# Substitutions at the interface of a minibinder with a DUF6916 domain-containing protein

A histidine on one strand of the target, a DUF6916 domain-containing protein from Pseudomonadota, offered a binder both a ring to lean against and a backbone available for hydrogen bonding. Around it lay largely nonpolar strand surface, bordered by loops. The structures and outcomes described here were all computed, and none was measured in an assay.

Target sequence: MTVPTHAALLAAIGQPFVLSTPDGRSVQARLAAAPDGIPMDETYVCYSAIFELPEGVRLPQEVFRITAPNGDAWDLLATPTRPEGVHAMMTAVMHCLRSPIPAEQAGEPHRIT

Starting minibinder (81 residues): QLPENFQFKKLSEKEFEKALKNQIPPASKKERKKFFKFIKKEYKKFFGDELDDLSDDEFEKKVLKEQKPFVEVLYYKANNQ

Predicted starting complex, target first:
């Protein structure tokens, strides 16, 4: 998976994730929420992951290696968004086709007829 | 709304396009154009009609170059209830 599924994010709300930069810095962030968005059409889903940074920590927009507690990891563009109290927040947005996708790598759709 | 002390670091266009392909998985050229038309429509809702004079291709170039409008639109989409 090149991005986390919405279901995986929803199941991990409240848990610590690690945000790592290419230059080797990392910070632990709590997954605070994974809200729905409005996709461009019905074949897509839109959702986000909102990460709460520790008090006093700020990060720029960057592609982070984001690692879940179970060790799954993704490279995601995350951007600072509205802070929550003393916590800076980082948001990664996904807008992707509804999974699972039919066997598209075969080059021919496998239709019923 | 974005935070008042928002710090924005621009990626290279190559890095930004890679992030887009990752978080918006590969789609046909037609679907990518459809996506940017959708983003343009949503951008107008939140940031006014400054973009009325841009073609769809000009809007796409602007988003890829500035990167901030793309983030602002996606942020609102992701938090829309």
């Amino acid at each position: 998976m090149t991005v986390p599924t919405h279901a995986a994010l929803l199941a991990a709300i409240g848990q610590p994730f690690v945000l790592s930069t290419p230059d080797g810095r990392s910070v632990q962030a709590r997954l605070a929420a994974a809200p729905d968005g409005i996709p461009m059409d019905e074949t897509y889903v839109c959702y986000s992951a909102i990460f709460e940074l520790p008090e006093g920590v700020r990060l720029p927009q960057e592609v982070f290696r984001i690692t879940a507690p179970n060790g799954d990891a993704w490279d995601l563009l995350a951007t600072p968004t509205r802070p929550e109290g003393v916590h800076a927040m980082m948001t990664a947005v996904m807008h992707c086709l509804r999974s699972p996708i039919p066997a598209e790598q075969a080059g021919e759709p496998h239709r019923i007829t | 709304q974005l935070p008042e002390n928002f710090q924005f670091k621009k990626l290279s266009e190559k890095e930004f396009e890679k992030a887009l392909k990752n978080q918006i998985p590969p789609a046909s050229k037609k679907e990518r154009k459809k996506f940017f038309k959708f983003i343009k429509k949503e951008y107008k809702k939140f940031f006014g009609d400054e973009l009325d004079d841009l073609s769809d291709d000009e809007f796409e170039k602007k988003v890829l170059k500035e990167q901030k409008p793309f983030v602002e639109v996606l942020y609102y989409k992701a938090n829309n209830q």

Each variant was built on and compared with the parent sequence, the best design at that point. Target residues are labelled as such, as in target H95, the histidine above; all other residues belong to the binder.

## The helical faces and the N-terminal loop

The variant carrying F16R, F35L and V71I was predicted to destabilize binding. In the parent, F16 of helix 1 lay against target L77, F35 of helix 2 against target M40 and H95, and V71 of helix 4 against target T79. The variant could not be placed reliably. A charge beside a leucine and the loss of aromatic surface were both plausible costs, and the starting sequence was retained.

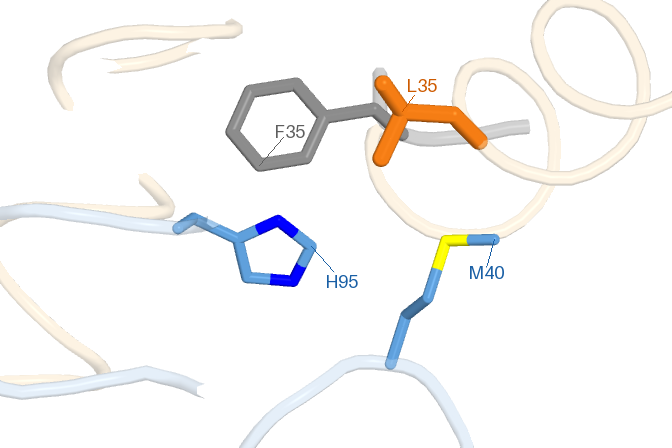
F35L beside target M40 and H95, with the old side chain in gray, the new one in orange and target residues in blue. Here and below, any dashes link polar atoms that lie close in one sampled model; the text counts only contacts that most of the models share.

Computed against the parent sequence, E31L, A78K and N79Y were strongly negative for binding. E31 of helix 2 had hydrogen bonded to target Y44, which a leucine side chain cannot do. On helix 4, A78 had rested on target V93, while N79 had grazed target P35, D36 and I50. Larger residues may have crowded this face, although no dependable model emerged.

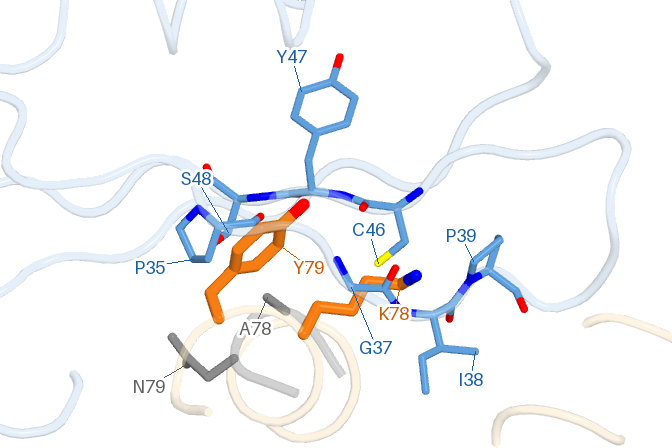
N79Y and A78K, overlaid on the parent pose, near target P35, I38, C46 and S48.

In the F35S, K77L and A78L variant, predicted recognition of the target was poorer than in the parent, and the binding geometry was uncertain. Serine removed the ring that had covered target M40 and H95, a likely penalty on a nonpolar patch. The leucines replaced helix 4 residues touching target I38 and V93, and their share could not be separated.

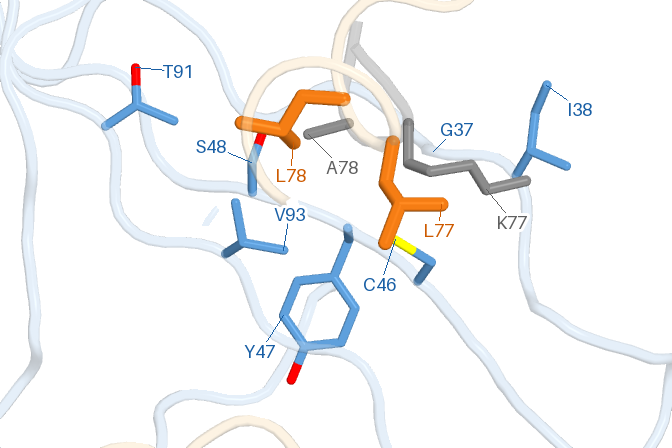
A78L and K77L near target I38, S48, T91 and V93.

The predicted effect of P3D, F35L and Y75D on binding was negative. P3 in the N-terminal loop and Y75 in helix 4 had both leaned on target T81. No reliable pose was obtained, but aspartate is costly to remove from water and may have suited neither site. The F35 ring was again absent.

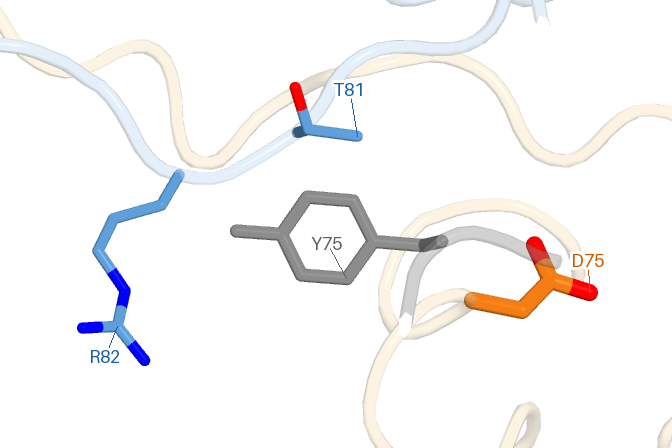
Y75D, overlaid on the parent pose, beside target T81 and R82.

With F8V, F16Y and F38V, predicted affinity declined from that of the parent. The valines shortened side chains that had reached target Q61 from the N-terminal loop and target M40 from helix 2, while tyrosine added a hydroxyl near target L77. Looser packing was a reasonable inference, though the complex was poorly defined.

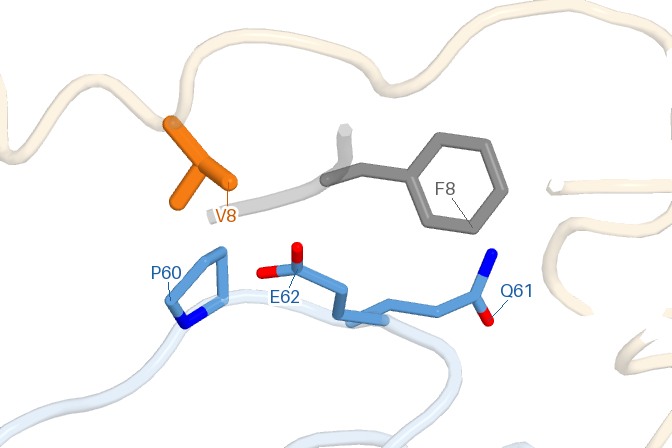
F8V, overlaid on the parent pose, beside target P60, Q61 and E62.

When F6M, F8V and F38L were made, recognition of the target was predicted to deteriorate. These phenylalanines had met target T79, Q61 and M40, respectively, and the variant found no convincing placement. All the replacements were nonpolar, suggesting that size or shape mattered at one or more of these sites.

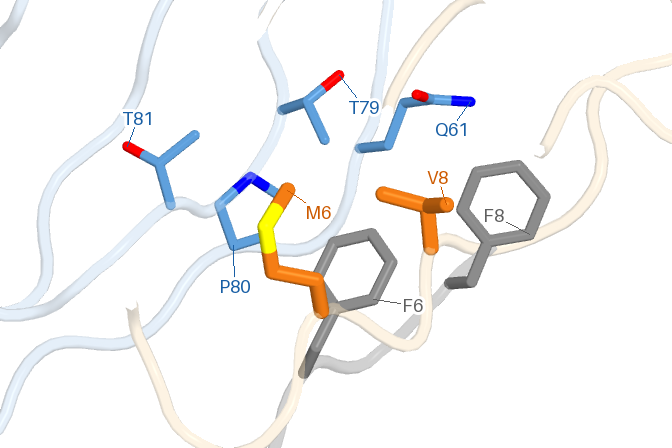
F6M and F8V, overlaid on the parent pose, near target Q61, T79, P80 and T81.

The variant carrying P3N, F38H and A78L was predicted to be neutral for binding. H38 preserved the contact with target M40, perhaps because histidine also presents a flat ring. N3 and L78 made no persistent contacts in place of those with target T81 and V93, and K77 left target I38. Those interactions therefore appeared dispensable in this combination. The parent sequence stayed unchanged.

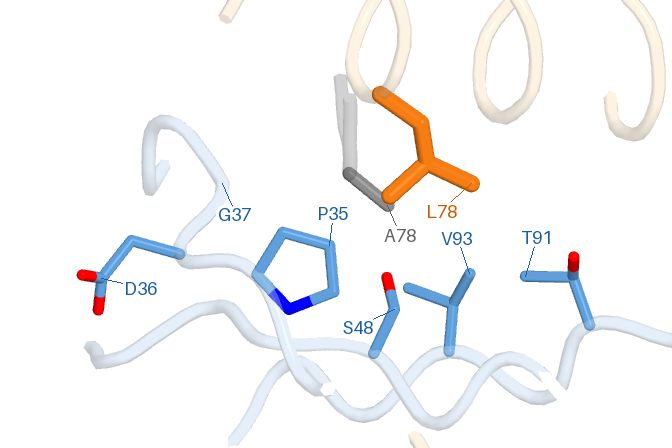
A78L near target P35, S48, T91 and V93.

## Helix 1 and its flanking loops

Computed against the parent sequence, A19V, P25G and A27N were strongly positive for binding, and all were carried forward. V19 kept the helix 1 contact with target L77 while offering more nonpolar surface. In the following loop, G25 gave up proline's contact with target C96 and only brushed target H95, while N27 lost a marginal contact with target Y44.

Elsewhere, L11 reached target V63, Q23 reached target V3, and the N22 backbone bonded to target T2. N22 lost its bond to target D75, and A78 left target V93. A fuller side chain and a more flexible loop may have seated helix 1 better, but no single substitution could be credited.

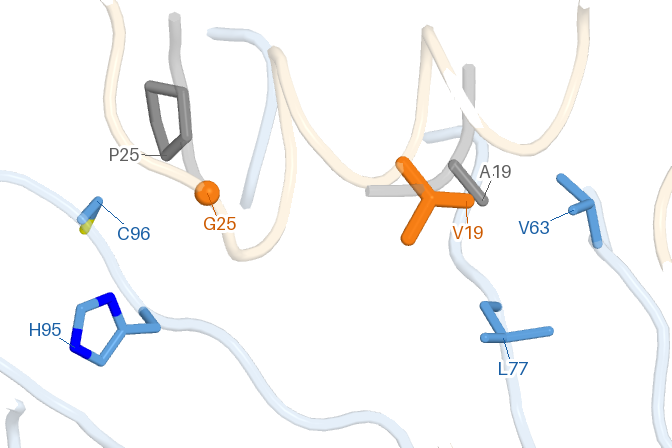
A19V and P25G near target V63, L77, H95 and C96.

In the Q23R, N27M and E31W variant, predicted recognition was far poorer than in the new parent, with no trustworthy pose. Q23 of helix 1 had nestled among target V3, L76 and L77, its side chain bonding to the backbone of target L77 and V93, and its main chain to that of target H95. Arginine, longer and charged, probably could not replace an amide that both donates and accepts hydrogen bonds. Tryptophan also replaced the carboxylate bonded to target Y44, whereas N27 had no lasting contact to lose.

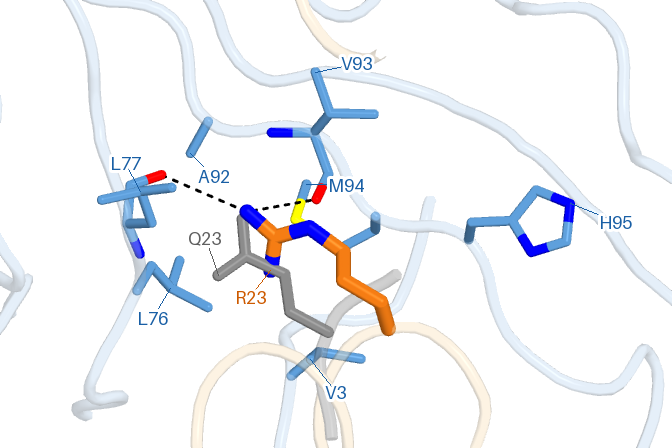
Q23R among target V3, L76, L77, V93 and H95.

The predicted effect of F8D, L11K and K34R on binding was negative. On helix 2, R34 preserved both the packing against target M40 and the salt bridge to target D41. In the N-terminal loop, however, K11 abandoned target V63 and L77, and D8 lost a faint contact with target Q61. The binder shifted: F16 and V19 gained contacts with target L77 and V63, but P3 and F6 came away from target T79, P80 and T81. Charges in place of nonpolar residues may have loosened this loop.

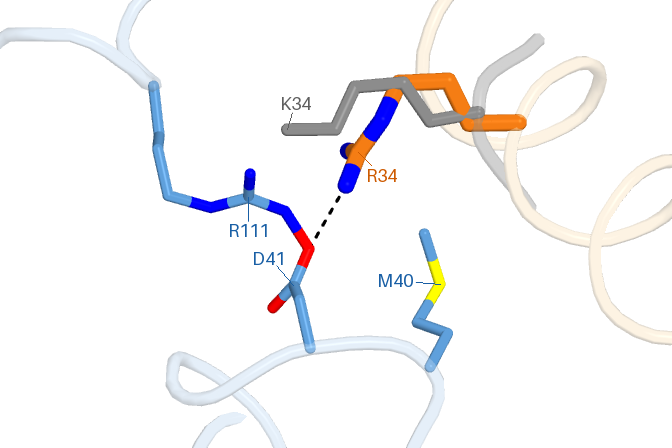
K34R near target M40, D41 and R111.

With L11V, E31S and V71S, predicted affinity fell below that of the parent. V11 scarcely reached target V63 and L77, and N22 lost its backbone bond to target T2. S31 removed a like charge near target D41 but forfeited the hydrogen bond to target Y44. S71 turned a glancing contact with target Q61 into a hydrogen bond, apparently too little compensation.

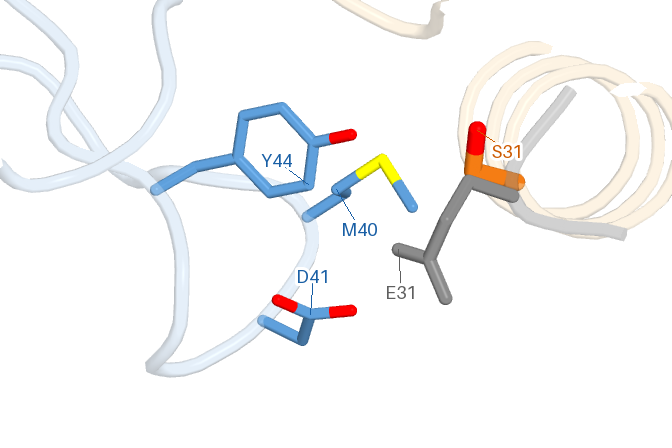
E31S near target M40, D41 and Y44.

When Q23R, G25Y and F35I were made, recognition was predicted to deteriorate sharply, and the binder had no settled position. The substitutions removed the glutamine amide, put bulk into the loop beside target H95, and took the ring away from target M40 and H95. This repeated large decline with Q23R implicated the glutamine without isolating it.

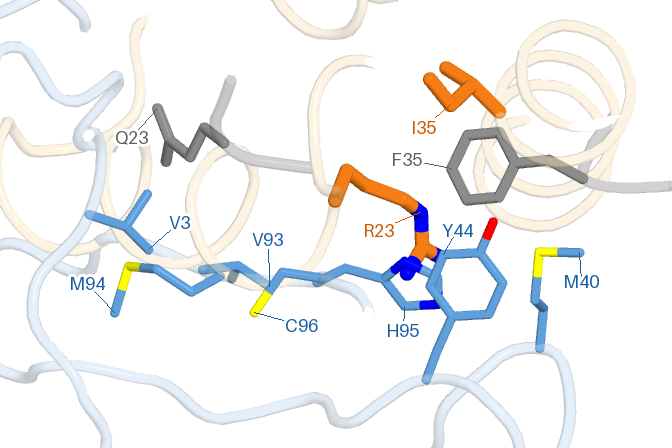
Q23R and F35I, overlaid on the parent pose, near target V3, M40, V93 and H95.

The variant carrying Q1D, E15F and Q23V was predicted to destabilize binding severely, and it gave no reliable complex. Q1 had only skimmed target R82, and E15 of helix 1 had no regular partner. The likeliest cause was thus at position 23, where a valine side chain could not hydrogen bond to the target backbone.

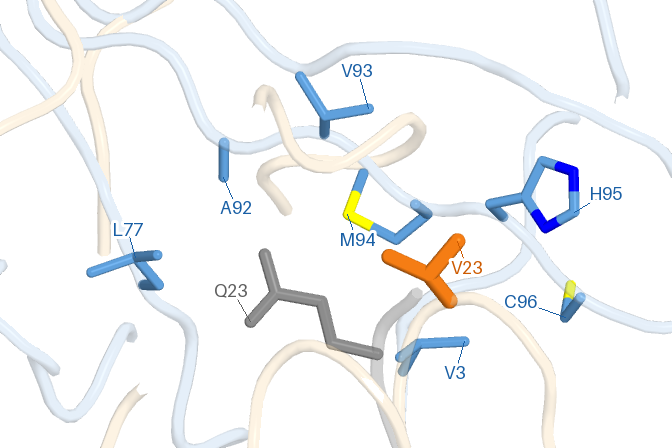
Q23V, overlaid on the parent pose, among target V3, L77, V93 and H95.

## The surfaces around target H95, Y44 and Q61

Computed against the parent sequence, F8L, I24V and E31T were negative for binding. At the end of helix 1, V24 kept the backbone hydrogen bond to target H95 but no longer packed against that residue. T31 touched target Y44 without hydrogen bonding to it, and L8 remained peripheral, near target Q61 and T79. Reduced coverage of the histidine was one possible explanation.

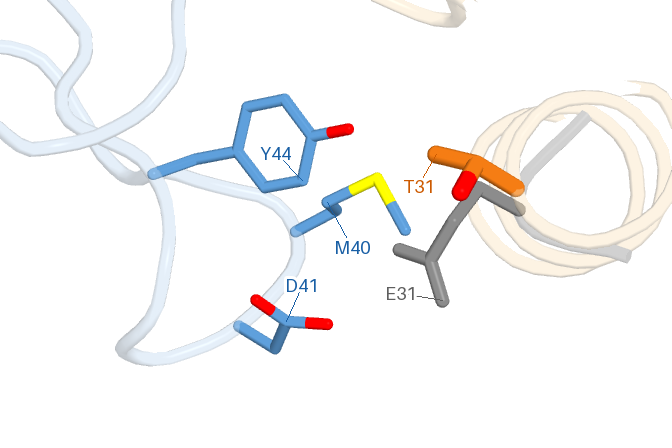
E31T near target M40, D41 and Y44.

In the L11F, I24P and F38I variant, predicted recognition was far poorer than in the parent, and the pose was unresolved. Proline lacks a backbone NH and restricts the chain, so it may have broken the bond from position 24 to target H95. The other substitutions reshaped side chains that had fitted against target V63 and L77, and target P39 and M40.

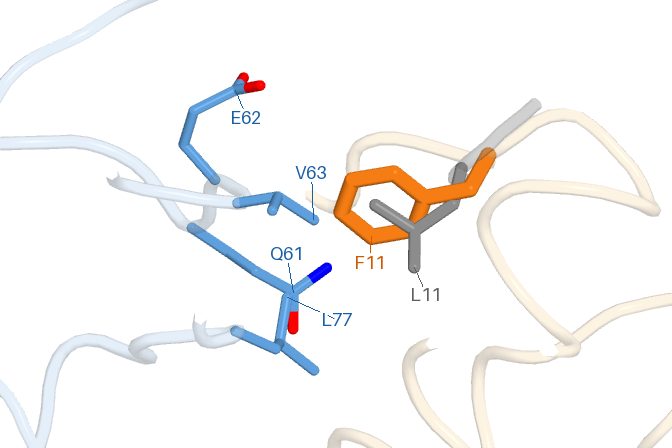
L11F near target Q61, E62, V63 and L77.

The predicted effect of K9N, I24F and E31D on binding was positive, and this variant became the parent sequence. F24 kept the packing and backbone bond at target H95 and extended to target V93. The shorter D31 still bonded to target Y44, now rested against it and target M40, and no longer lay close to the like charge of target D41. In the N-terminal loop, N9 exchanged the salt bridge with target E62 for a further bond to target Q61.

G25 also gained a backbone bond to target Y44, and N79 met target T81. Broader packing and reduced repulsion could each have contributed.

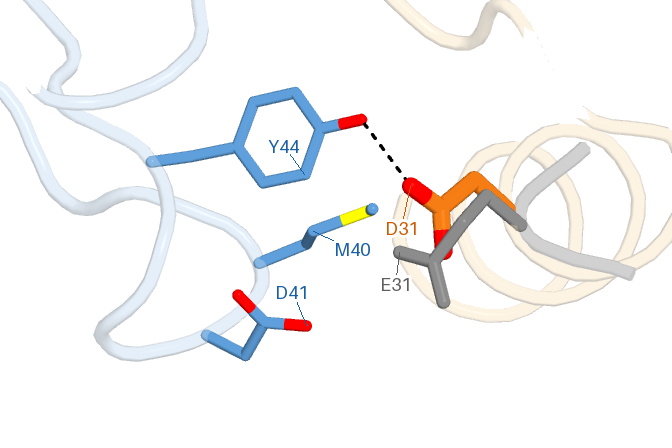
E31D near target M40, D41 and Y44.

With N9K, E15D and P26V, predicted affinity improved over that of the parent, and the substitutions were kept. The restored K9 lay against target E62 and recovered the salt bridge, retaining its own backbone bond to target Q61. D15 and V26 lost fleeting contacts with target V63 and Y44, while N79 gained one with target R82. The salt bridge may have helped, but the contacts explained the result only partly, since D31 lost its hold on target M40 and Y44.

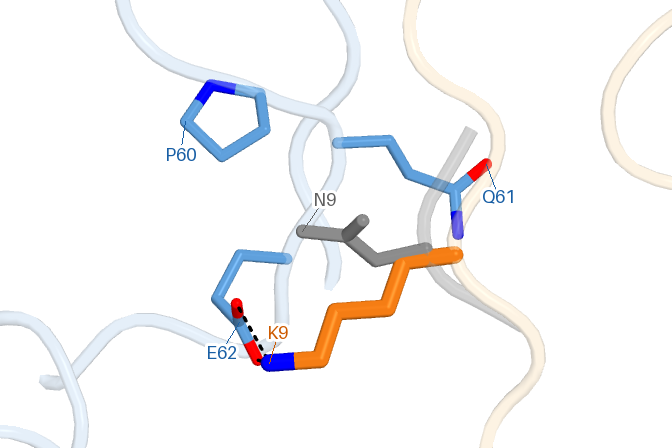
N9K beside target P60, Q61 and E62.

## The interface as a whole

This last variant was the best overall and was predicted to bind far better than the starting design. It carried E15D, A19V, I24F, P25G, P26V, A27N and E31D, and its interface was modelled with confidence.

Final sequence: QLPENFQFKKLSEKDFEKVLKNQFGVNSKKDRKKFFKFIKKEYKKFFGDELDDLSDDEFEKKVLKEQKPFVEVLYYKANNQ

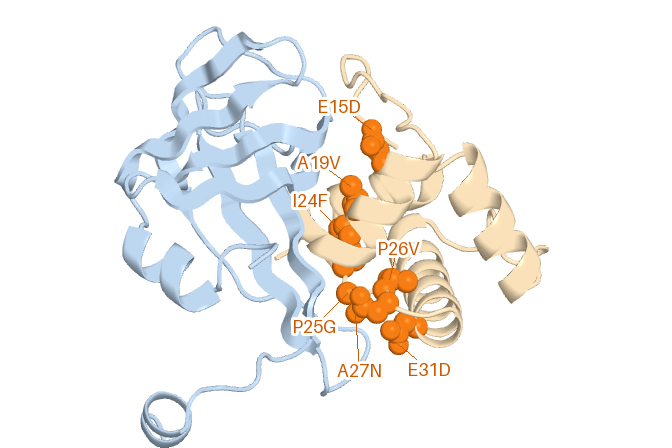
The final complex, with the target in pale blue, the binder in pale orange and side chains that differ from the start as orange spheres.

Because substitutions always came in groups, the preferences at individual positions remained inferences. The predictions favored a binder anchored beside target H95, with glutamine at 23 to bond to the strand backbones, a large nonpolar residue with a free backbone NH at 24, and glycine at 25. They also favored leucine at 11 and valine at 19 over target V63 and L77, and rings at 35 and 38 around target M40. At the margins, the best model paired lysines at 9 and 34 with target E62 and D41, and set the aromatic F6 and Y75 around target P80.

The predictions most disfavored variants that replaced Q23, put proline at 24, or combined leucine at 31 with bulky residues at 78 and 79. They also argued against losing the F35 ring, shortening the side chains at 11 and 24, and placing charges at the packing positions 11, 16 and 75.